Interviewer: The target is an MmcQ/YjbR family DNA-binding protein from Alphaproteobacteria: MTTRDLTNKICASLPGSENSDPWKDVGKSADHDGPRHDVWKIGGKMYACVGSKTPGVSVKTDSIETAQMLIDVGLGTKAPYFHRSWVLLNEDVDEDELRHRLIGAYKIIRGKLTKKAQAALPPFEG

The starting nanobody, numbered sequentially along its chain, is: DVQLQASGGGSVQAGGSLRLSCVASQNISSLYGIGWYRQVPGSQRERVALIRRKGIVYAGSVEGRFTISRDNAKNSIYLQMNNLKPEDSAVYYCRAYSRGAYWGQGTQVTVSS

Co-folded model of the target and the binder:
């Protein structure tokens, strides 16, 4: 199972989580080559992204310090085009760690939504 | 949580040596990383040496003079500091990485010229 497949499986299981491919929406032609992007959102806000060309998965973390920790220990690299609190997790990160980081990212972004927006979502127990 | 206890700081003349120790409360072989940072007053903490699963990394300013090592049986890491210079004077902290990052209490190293 690829990192993309596992990420998509985990994120699809999270309540109210939505997948999109913004590049496919912009390019309406069927000749858009290469793997699609998988952008995962909660309440319209991105929490994880699997890019079309770059290996690994970009995830929101709770702080610049957490993102730097993951980089320092060799589990990820700087996520290009994202705030420094995001990290690009390597493809060799084990499933338990990937799941932990994806659920963490989901919780962070869900928690930043307004209380009204959160109440409109399916419940999440954690 | 990982509890860390650092020791071995002290005063030494330039050119001397010192060995820092840090004991962890959990099996250090299960950590993503463990190592040493230092802080000079008025500056941010900087990485000195870090054991990661993919290898050891040193700050350029200490490479060749400092050696990090570990003893899994004692849940301990060490920093052998040779050819010490006044600019090595700092509070040294051990740090462990698992799901989170954890700091030990600092130990003062003072190198007099």
């Amino acid at each position: 199972m690829t990192t993309r497949d596992l990420t998509n499986k985990i994120c699809a299981s999270l309540p109210g989580s939505e997948n999109s491919d913004p590049w496919k929406d912009v390019g309406k032609s069927a000749d858009h080559d290469g793997p699609r992007h998988d952008v995962w959102k909660i309440g319209g806000k991105m929490y994880a992204c699997v890019g079309s060309k770059t290996p690994g998965v970009s995830v929101k973390t709770d702080s610049i310090e957490t993102a730097q920790m993951l980089i320092d220990v060799g589990l990820g690299t700087k996520a290009p085009y994202f705030h420094r609190s995001w990290v690009l997790l390597n493809e060799d990160v084990d499933e338990d760690e990937l799941r932990h980081r994806l659920i963490g990212a989901y919780k962070i972004i869900r928690g930043k939504l307004t209380k009204k927006a959160q109440a409109a979502l399916p419940p999440f127990e954690g | 949580d990982v509890q860390l206890q650092a020791s071995g700081g002290g005063s030494v003349q330039a050119g001397g040596s010192l060995r820092l120790s840090c004991v962890a409360s959990q099996n250090i072989s299960s950590l993503y990383g463990i190592g040493w940072y230092r802080q000079v007053p008025g500056s941010q903490r900087e990485r000195v040496a870090l054991i990661r699963r993919k290898g050891i990394v040193y700050a350029g300013s200490v490479e060749g003079r400092f050696t990090i090592s570990r003893d899994n049986a004692k849940n301990s890491i060490y920093l052998q500091m040779n050819n010490l210079k006044p600019e090595d004077s700092a509070v040294y902290y051990c740090r462990a990485y698992s799901r989170g990052a954890y700091w030990g209490q600092g130990t003062q190293v003072t190198v007099s010229s």

Designer: All structures and binding outcomes here come from prediction, not measurement.

Interviewer: Would S98L+R99H, in the binder's CDR3, count as affinity maturation?

Designer: Yes, predicted affinity improves, and this variant becomes the incumbent. Binder R99 forms salt bridges with target D96 and E97. Histidine instead packs against both and hydrogen-bonds to E97, while its backbone bonds to target H100 and R101. Binder L98 makes no lasting contact, and binder Y32 switches its hydrogen bond from target E97 to D94. This variant alone cannot apportion the credit.

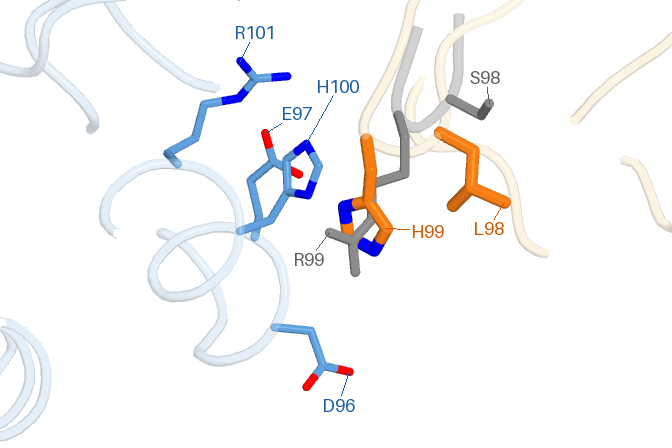
S98L+R99H is shown with old side chains gray, new ones orange, and target D96, E97, H100 and R101 blue. In every panel, a dashed line is a polar contact in that particular model; only those that persist from model to model count as bonds in the text.

Interviewer: With G100P next door, is the complex more or less stable?

Designer: Far less stable, by prediction. Binder G100 only grazes target R101, yet proline leaves no reliable binding pose. Its rigid ring may prevent a backbone shape that CDR3 needs.

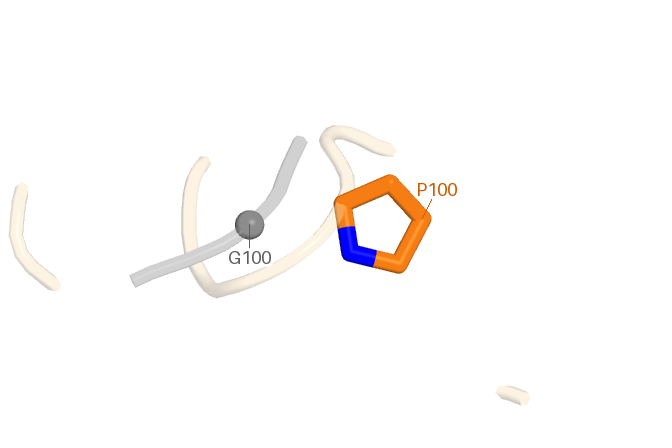
G100P is shown with no target residue close enough to draw.

Interviewer: Does the reversion H99R leave affinity intact?

Designer: No, predicted affinity drops sharply. Arginine regains the salt bridge to target D96 but loses histidine's contacts with target E97 and the backbone bond to target H100. Since binder L98 stays, the histidine itself matters here, probably because fit against this helix outweighs charge.

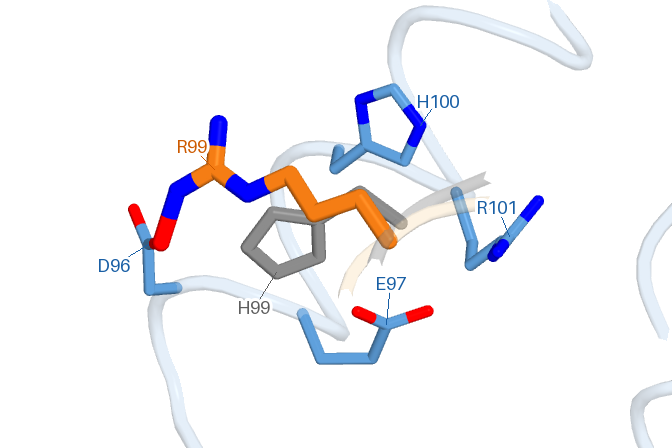
H99R is shown beside target D96, E97, H100 and R101.

Interviewer: Is R52E, in CDR2, a stronger or weaker binder than the incumbent?

Designer: Much weaker in the prediction. Binder R52 rests against target V73, whereas the glutamate variant finds no convincing pose. A negative charge plausibly suits this acidic surface poorly, with target D72 nearby.

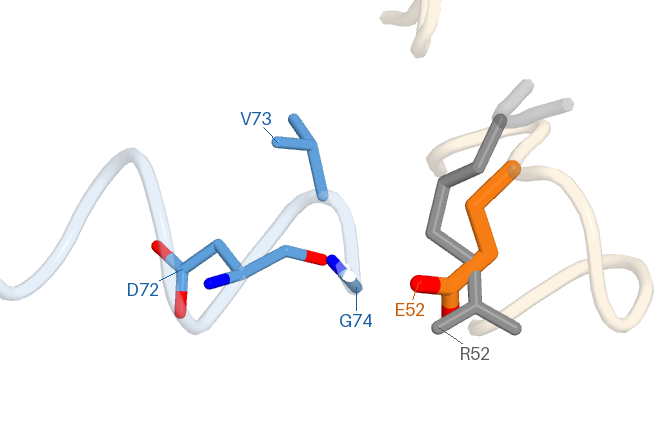
R52E is shown near target D72, V73 and G74.

Interviewer: Is binding lost with Y32W, in CDR1?

Designer: Yes, predicted binding declines steeply. Binder Y32 lies against target L75, D94 and E97 and hydrogen-bonds to D94. With tryptophan no dependable pose emerges, perhaps because it is bulkier and lacks the hydroxyl.

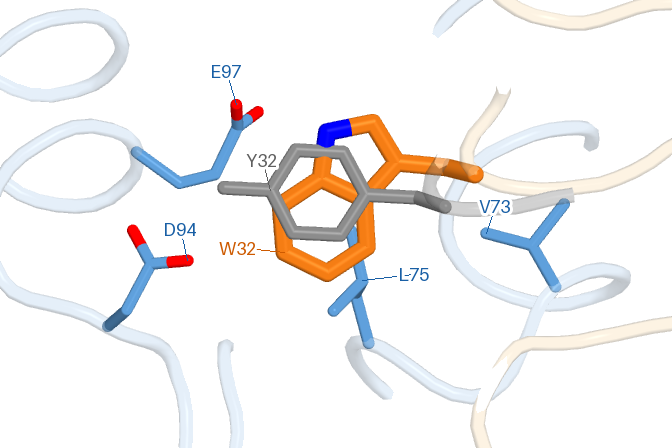
Y32W is shown with target V73, L75, D94 and E97.

Interviewer: Would Y32H+G100E mature affinity?

Designer: No, predicted affinity stays about flat, so the incumbent stands. Binder H32 keeps the contact with target L75 and the hydrogen bond to D94, but packs less widely than tyrosine. Binder E100 adds a hydrogen bond to target H100. A loss and a gain may be cancelling.

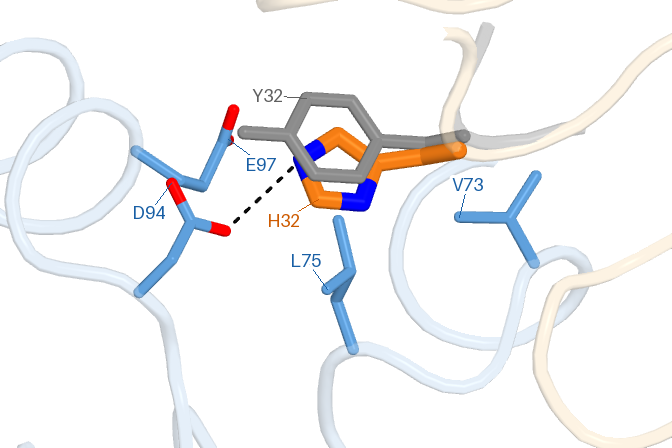
Y32H is shown with target V73, L75, D94 and E97.

Interviewer: Does Y32F make the complex more or less stable?

Designer: The modelled complex is much less stable. Phenylalanine still touches target L75 and E97 but no longer engages D94. Only the hydroxyl is removed, which suggests that its hydrogen bond matters.

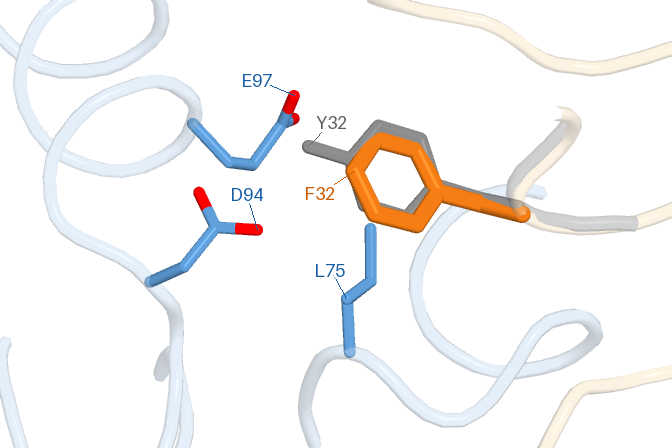
Y32F is shown beside target L75, D94 and E97.

Interviewer: Does affinity stay intact with R52Y+A96W?

Designer: No, computed affinity falls a long way, and the binder docks differently. Where binder R52 touches only target V73, tyrosine reaches target M69, L70, V73 and L75 and hydrogen-bonds to E97 and R101. Binder A96 brushes target M69, while tryptophan there finds no steady partner. One well-connected residue does not ensure a better interface, and neither substitution can be blamed alone.

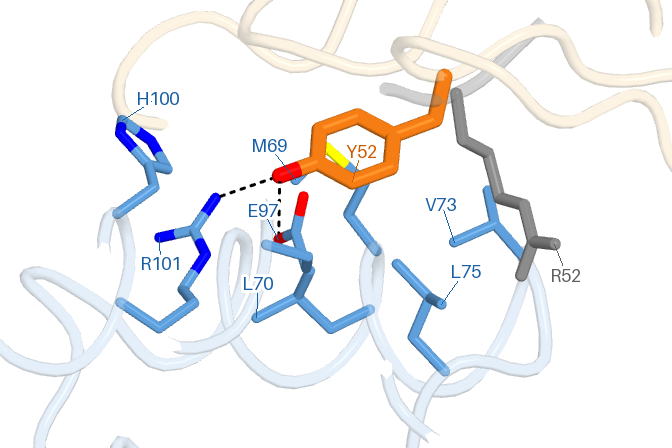
R52Y is shown with the old binder laid onto the new pose, amid target M69, L70, V73, L75, E97 and R101.

Interviewer: Is Y97F, in CDR3, stronger or weaker than the incumbent?

Designer: Far weaker, as modelled. Binder Y97 nestles against target M69, L70, V73 and L75 and hydrogen-bonds to target E97 and R101. Phenylalanine retains only M69 and V73. The hydroxyl apparently anchors the ring across this hydrophobic patch.

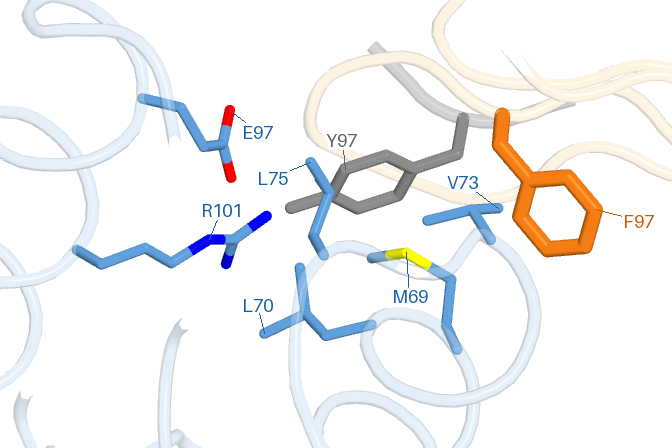
Y97F is shown with target M69, L70, V73, L75, E97 and R101.

Interviewer: Is binding lost with Y97M?

Designer: Yes, a large decline is predicted. Methionine also reaches only target M69 and V73, without either hydrogen bond, and binder R53 loses its salt bridge to target D94. A flexible hydrophobic chain seems insufficient.

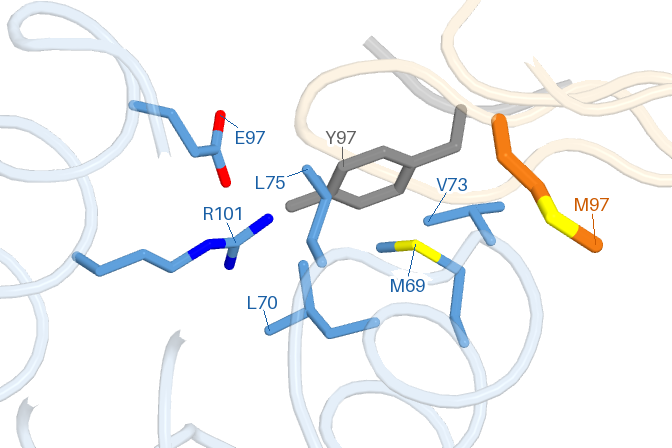
Y97M is shown with target M69, L70, V73, L75, E97 and R101.

Interviewer: Would Y32R+Y97W be an affinity-maturing change?

Designer: No, it severely erodes predicted affinity. Both of these hydrogen-bonding binder tyrosines are replaced, and no trustworthy pose remains, so contacts cannot separate the two effects.

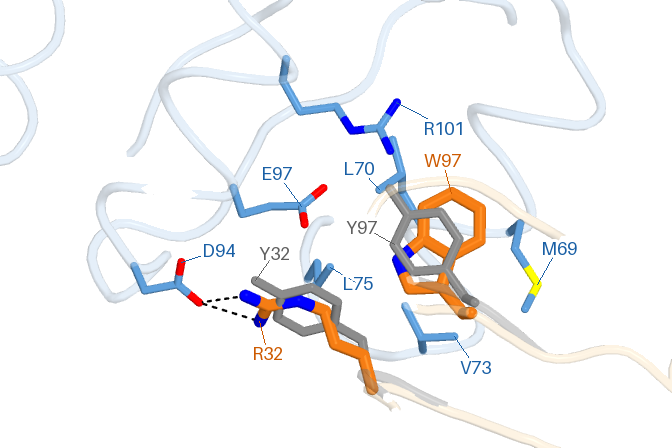
Y32R+Y97W is shown with target M69, L70, V73, L75, D94, E97 and R101.

Interviewer: If Y97E goes into the binder, is the complex more or less stable?

Designer: Much less stable in the prediction, with no well-defined pose. Glutamate would put a negative charge where the ring meets hydrophobic side chains, close to the target's own E97, which is probably costly on both counts.

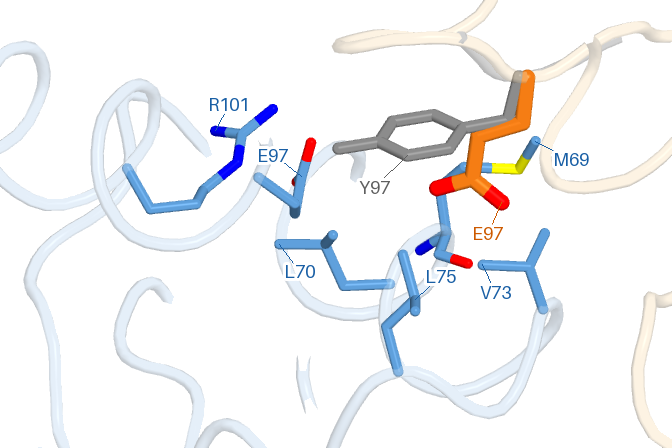
Y97E is laid onto the earlier design's pose, with target M69, L70, V73, L75, E97 and R101.

Interviewer: Does R95K, at the start of CDR3, leave affinity intact?

Designer: No, expected affinity drops heavily. Binder R95 contacts target M69 and forms a salt bridge with target E65. Lysine keeps only the M69 contact, and binder Y37 loses its hydrogen bond to target D72. The same charge evidently does not guarantee the same geometry.

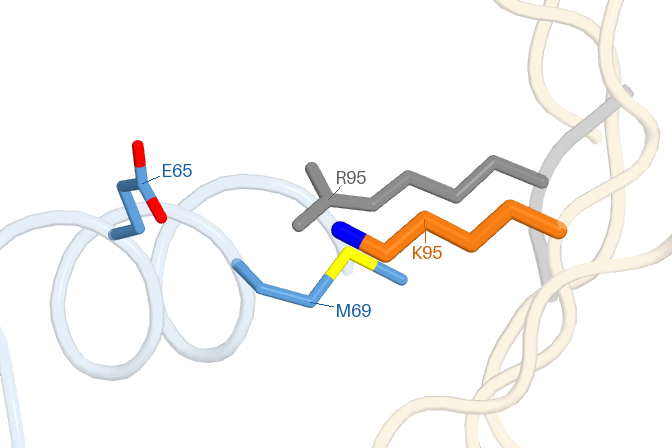
R95K is shown beside target E65 and M69.

Interviewer: Is G100E alone stronger or weaker than the incumbent?

Designer: Stronger by prediction, and it is carried forward. Where glycine hardly reaches target R101, glutamate forms a salt bridge with it, and also packs against and hydrogen-bonds to target H100. An acid appears to suit this basic spot. The gain also suggests that Y32H offsets the benefit in the earlier pairing.

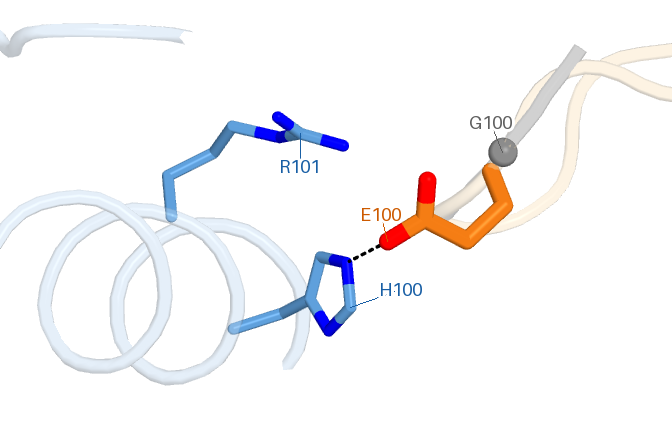
G100E is shown beside target H100 and R101.

Interviewer: Is binding lost with Y97W alone?

Designer: Yes, modelled binding declines greatly. Tryptophan covers target M69, L70 and V73 but gives up L75 and the hydrogen bonds to target E97 and R101. A larger ring apparently cannot replace tyrosine's polar tip.

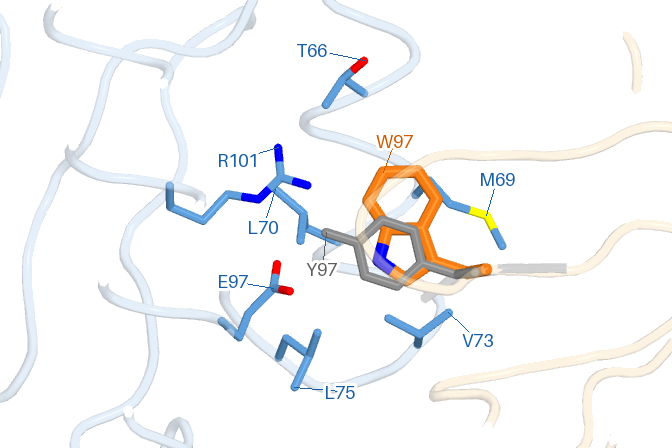
Y97W is shown with target T66, M69, L70, V73, L75, E97 and R101.

Interviewer: Would R52K+E100Q mature affinity?

Designer: No, predicted affinity erodes badly. Binder K52 touches target V73 as arginine does, but binder Q100 loses the contacts with target H100 and the salt bridge to R101. That points toward the missing negative charge, although the lysine's effect is not isolated.

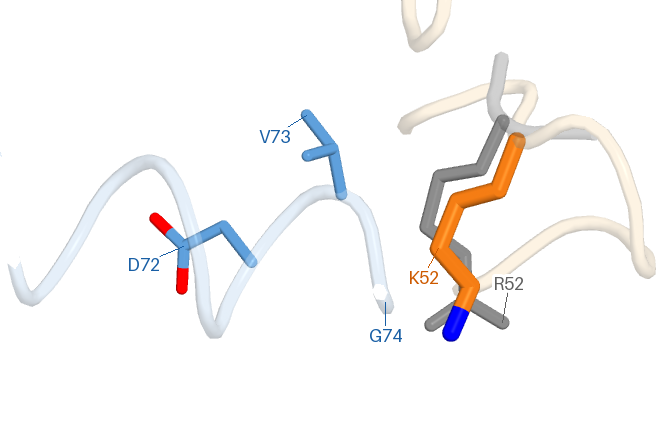
R52K is shown near target D72, V73 and G74.

Interviewer: With Y97A, is the complex more or less stable?

Designer: Far less stable, as computed. Of tyrosine's partners, alanine keeps only target M69. Binder H99 and E100 also loosen their hold on target H100, so the tyrosine may help position the neighboring loop.

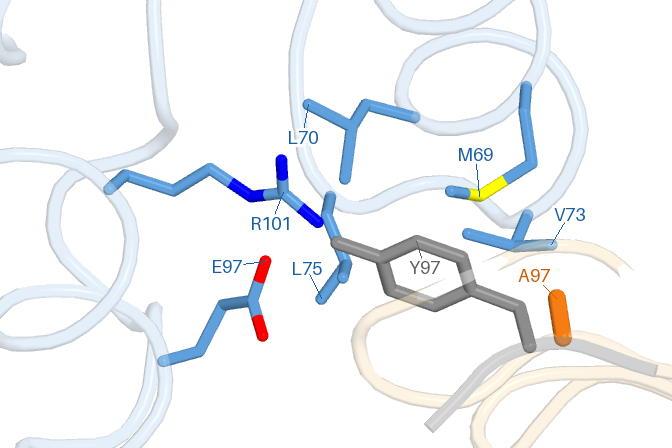
Y97A is shown with target M69, L70, V73, L75, E97 and R101.

Interviewer: Does R95S leave affinity unchanged?

Designer: No, predicted affinity actually increases, making this the incumbent. Serine gives up the salt bridge to target E65 and scarcely meets M69, and binder L50 leaves target V73. However, binder framework residues Y37 and W103 now pack against M69, and binder R47 hydrogen-bonds to the backbone of target D72. A small side chain may let the framework settle closer, whereas lysine loses the bridge without freeing that space.

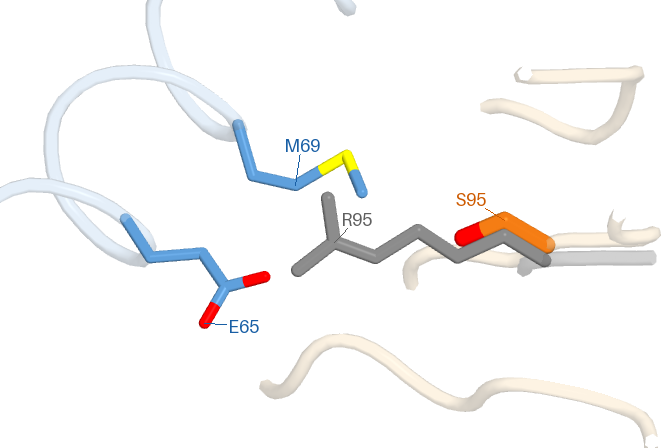
R95S is shown beside target E65 and M69.

Interviewer: Is Y97V+E100L stronger or weaker than the incumbent?

Designer: It is predicted to be much weaker. Binder V97 retains only target M69, while binder L100 trades target H100 and R101 for contact with D62. Binder Y32 also loses target D94. Both substitutions remove polar anchors, so both may contribute.

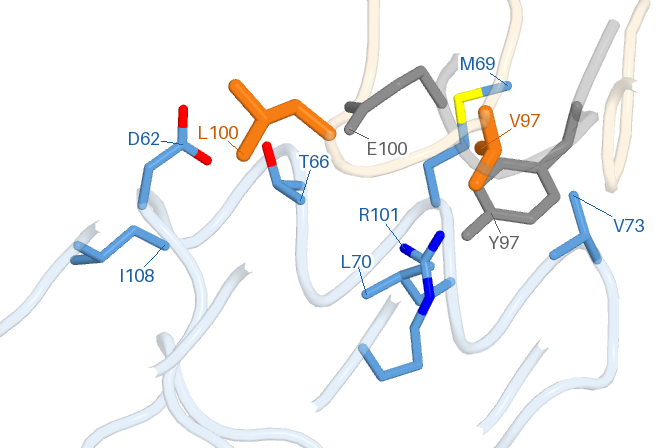
Y97V+E100L is shown with target D62, T66, M69, L70, V73, R101 and I108.

Interviewer: Which design is best overall?

Designer: The one carrying R95S+S98L+R99H+G100E, which has a confidently modelled interface and is predicted to bind far better than the start: DVQLQASGGGSVQAGGSLRLSCVASQNISSLYGIGWYRQVPGSQRERVALIRRKGIVYAGSVEGRFTISRDNAKNSIYLQMNNLKPEDSAVYYCSAYLHEAYWGQGTQVTVSS

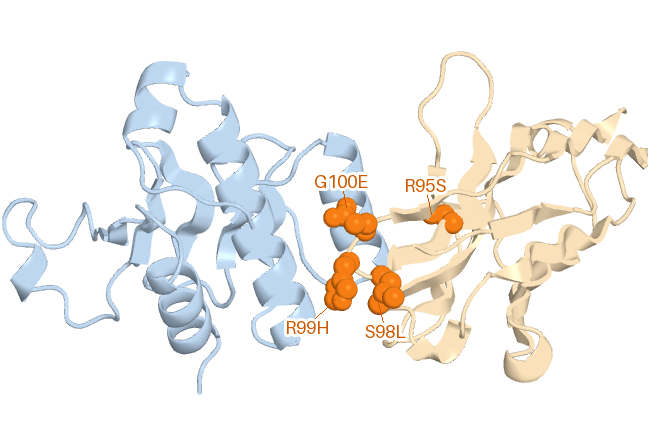
The whole final complex shows the target pale blue, the binder pale orange, and side chains that differ from the start as orange spheres.

Interviewer: What does this target want from a binder?

Designer: The predictions favor rings that both pack and hydrogen-bond. Binder Y97 covers the target's M69, L70, V73 and L75 while bonding to its E97 and R101, and binder Y32 links target L75 and D94. They also favor histidine at binder position 99, against target D96, E97 and H100, and glutamate at binder position 100, facing target H100 and R101. At binder position 95 they prefer a small serine, apparently so the framework can reach target M69. Binder L98 is retained without separate evidence of benefit.

On the binder side, they disfavor removing either tyrosine's hydroxyl, enlarging either ring to tryptophan, glutamate at 52 or 97, proline at 100, and lysine at 95. Salt bridges need judging individually: the one from binder E100 accompanies a predicted gain, but so does trading those from binder R95 and R99 for packing and hydrogen bonds.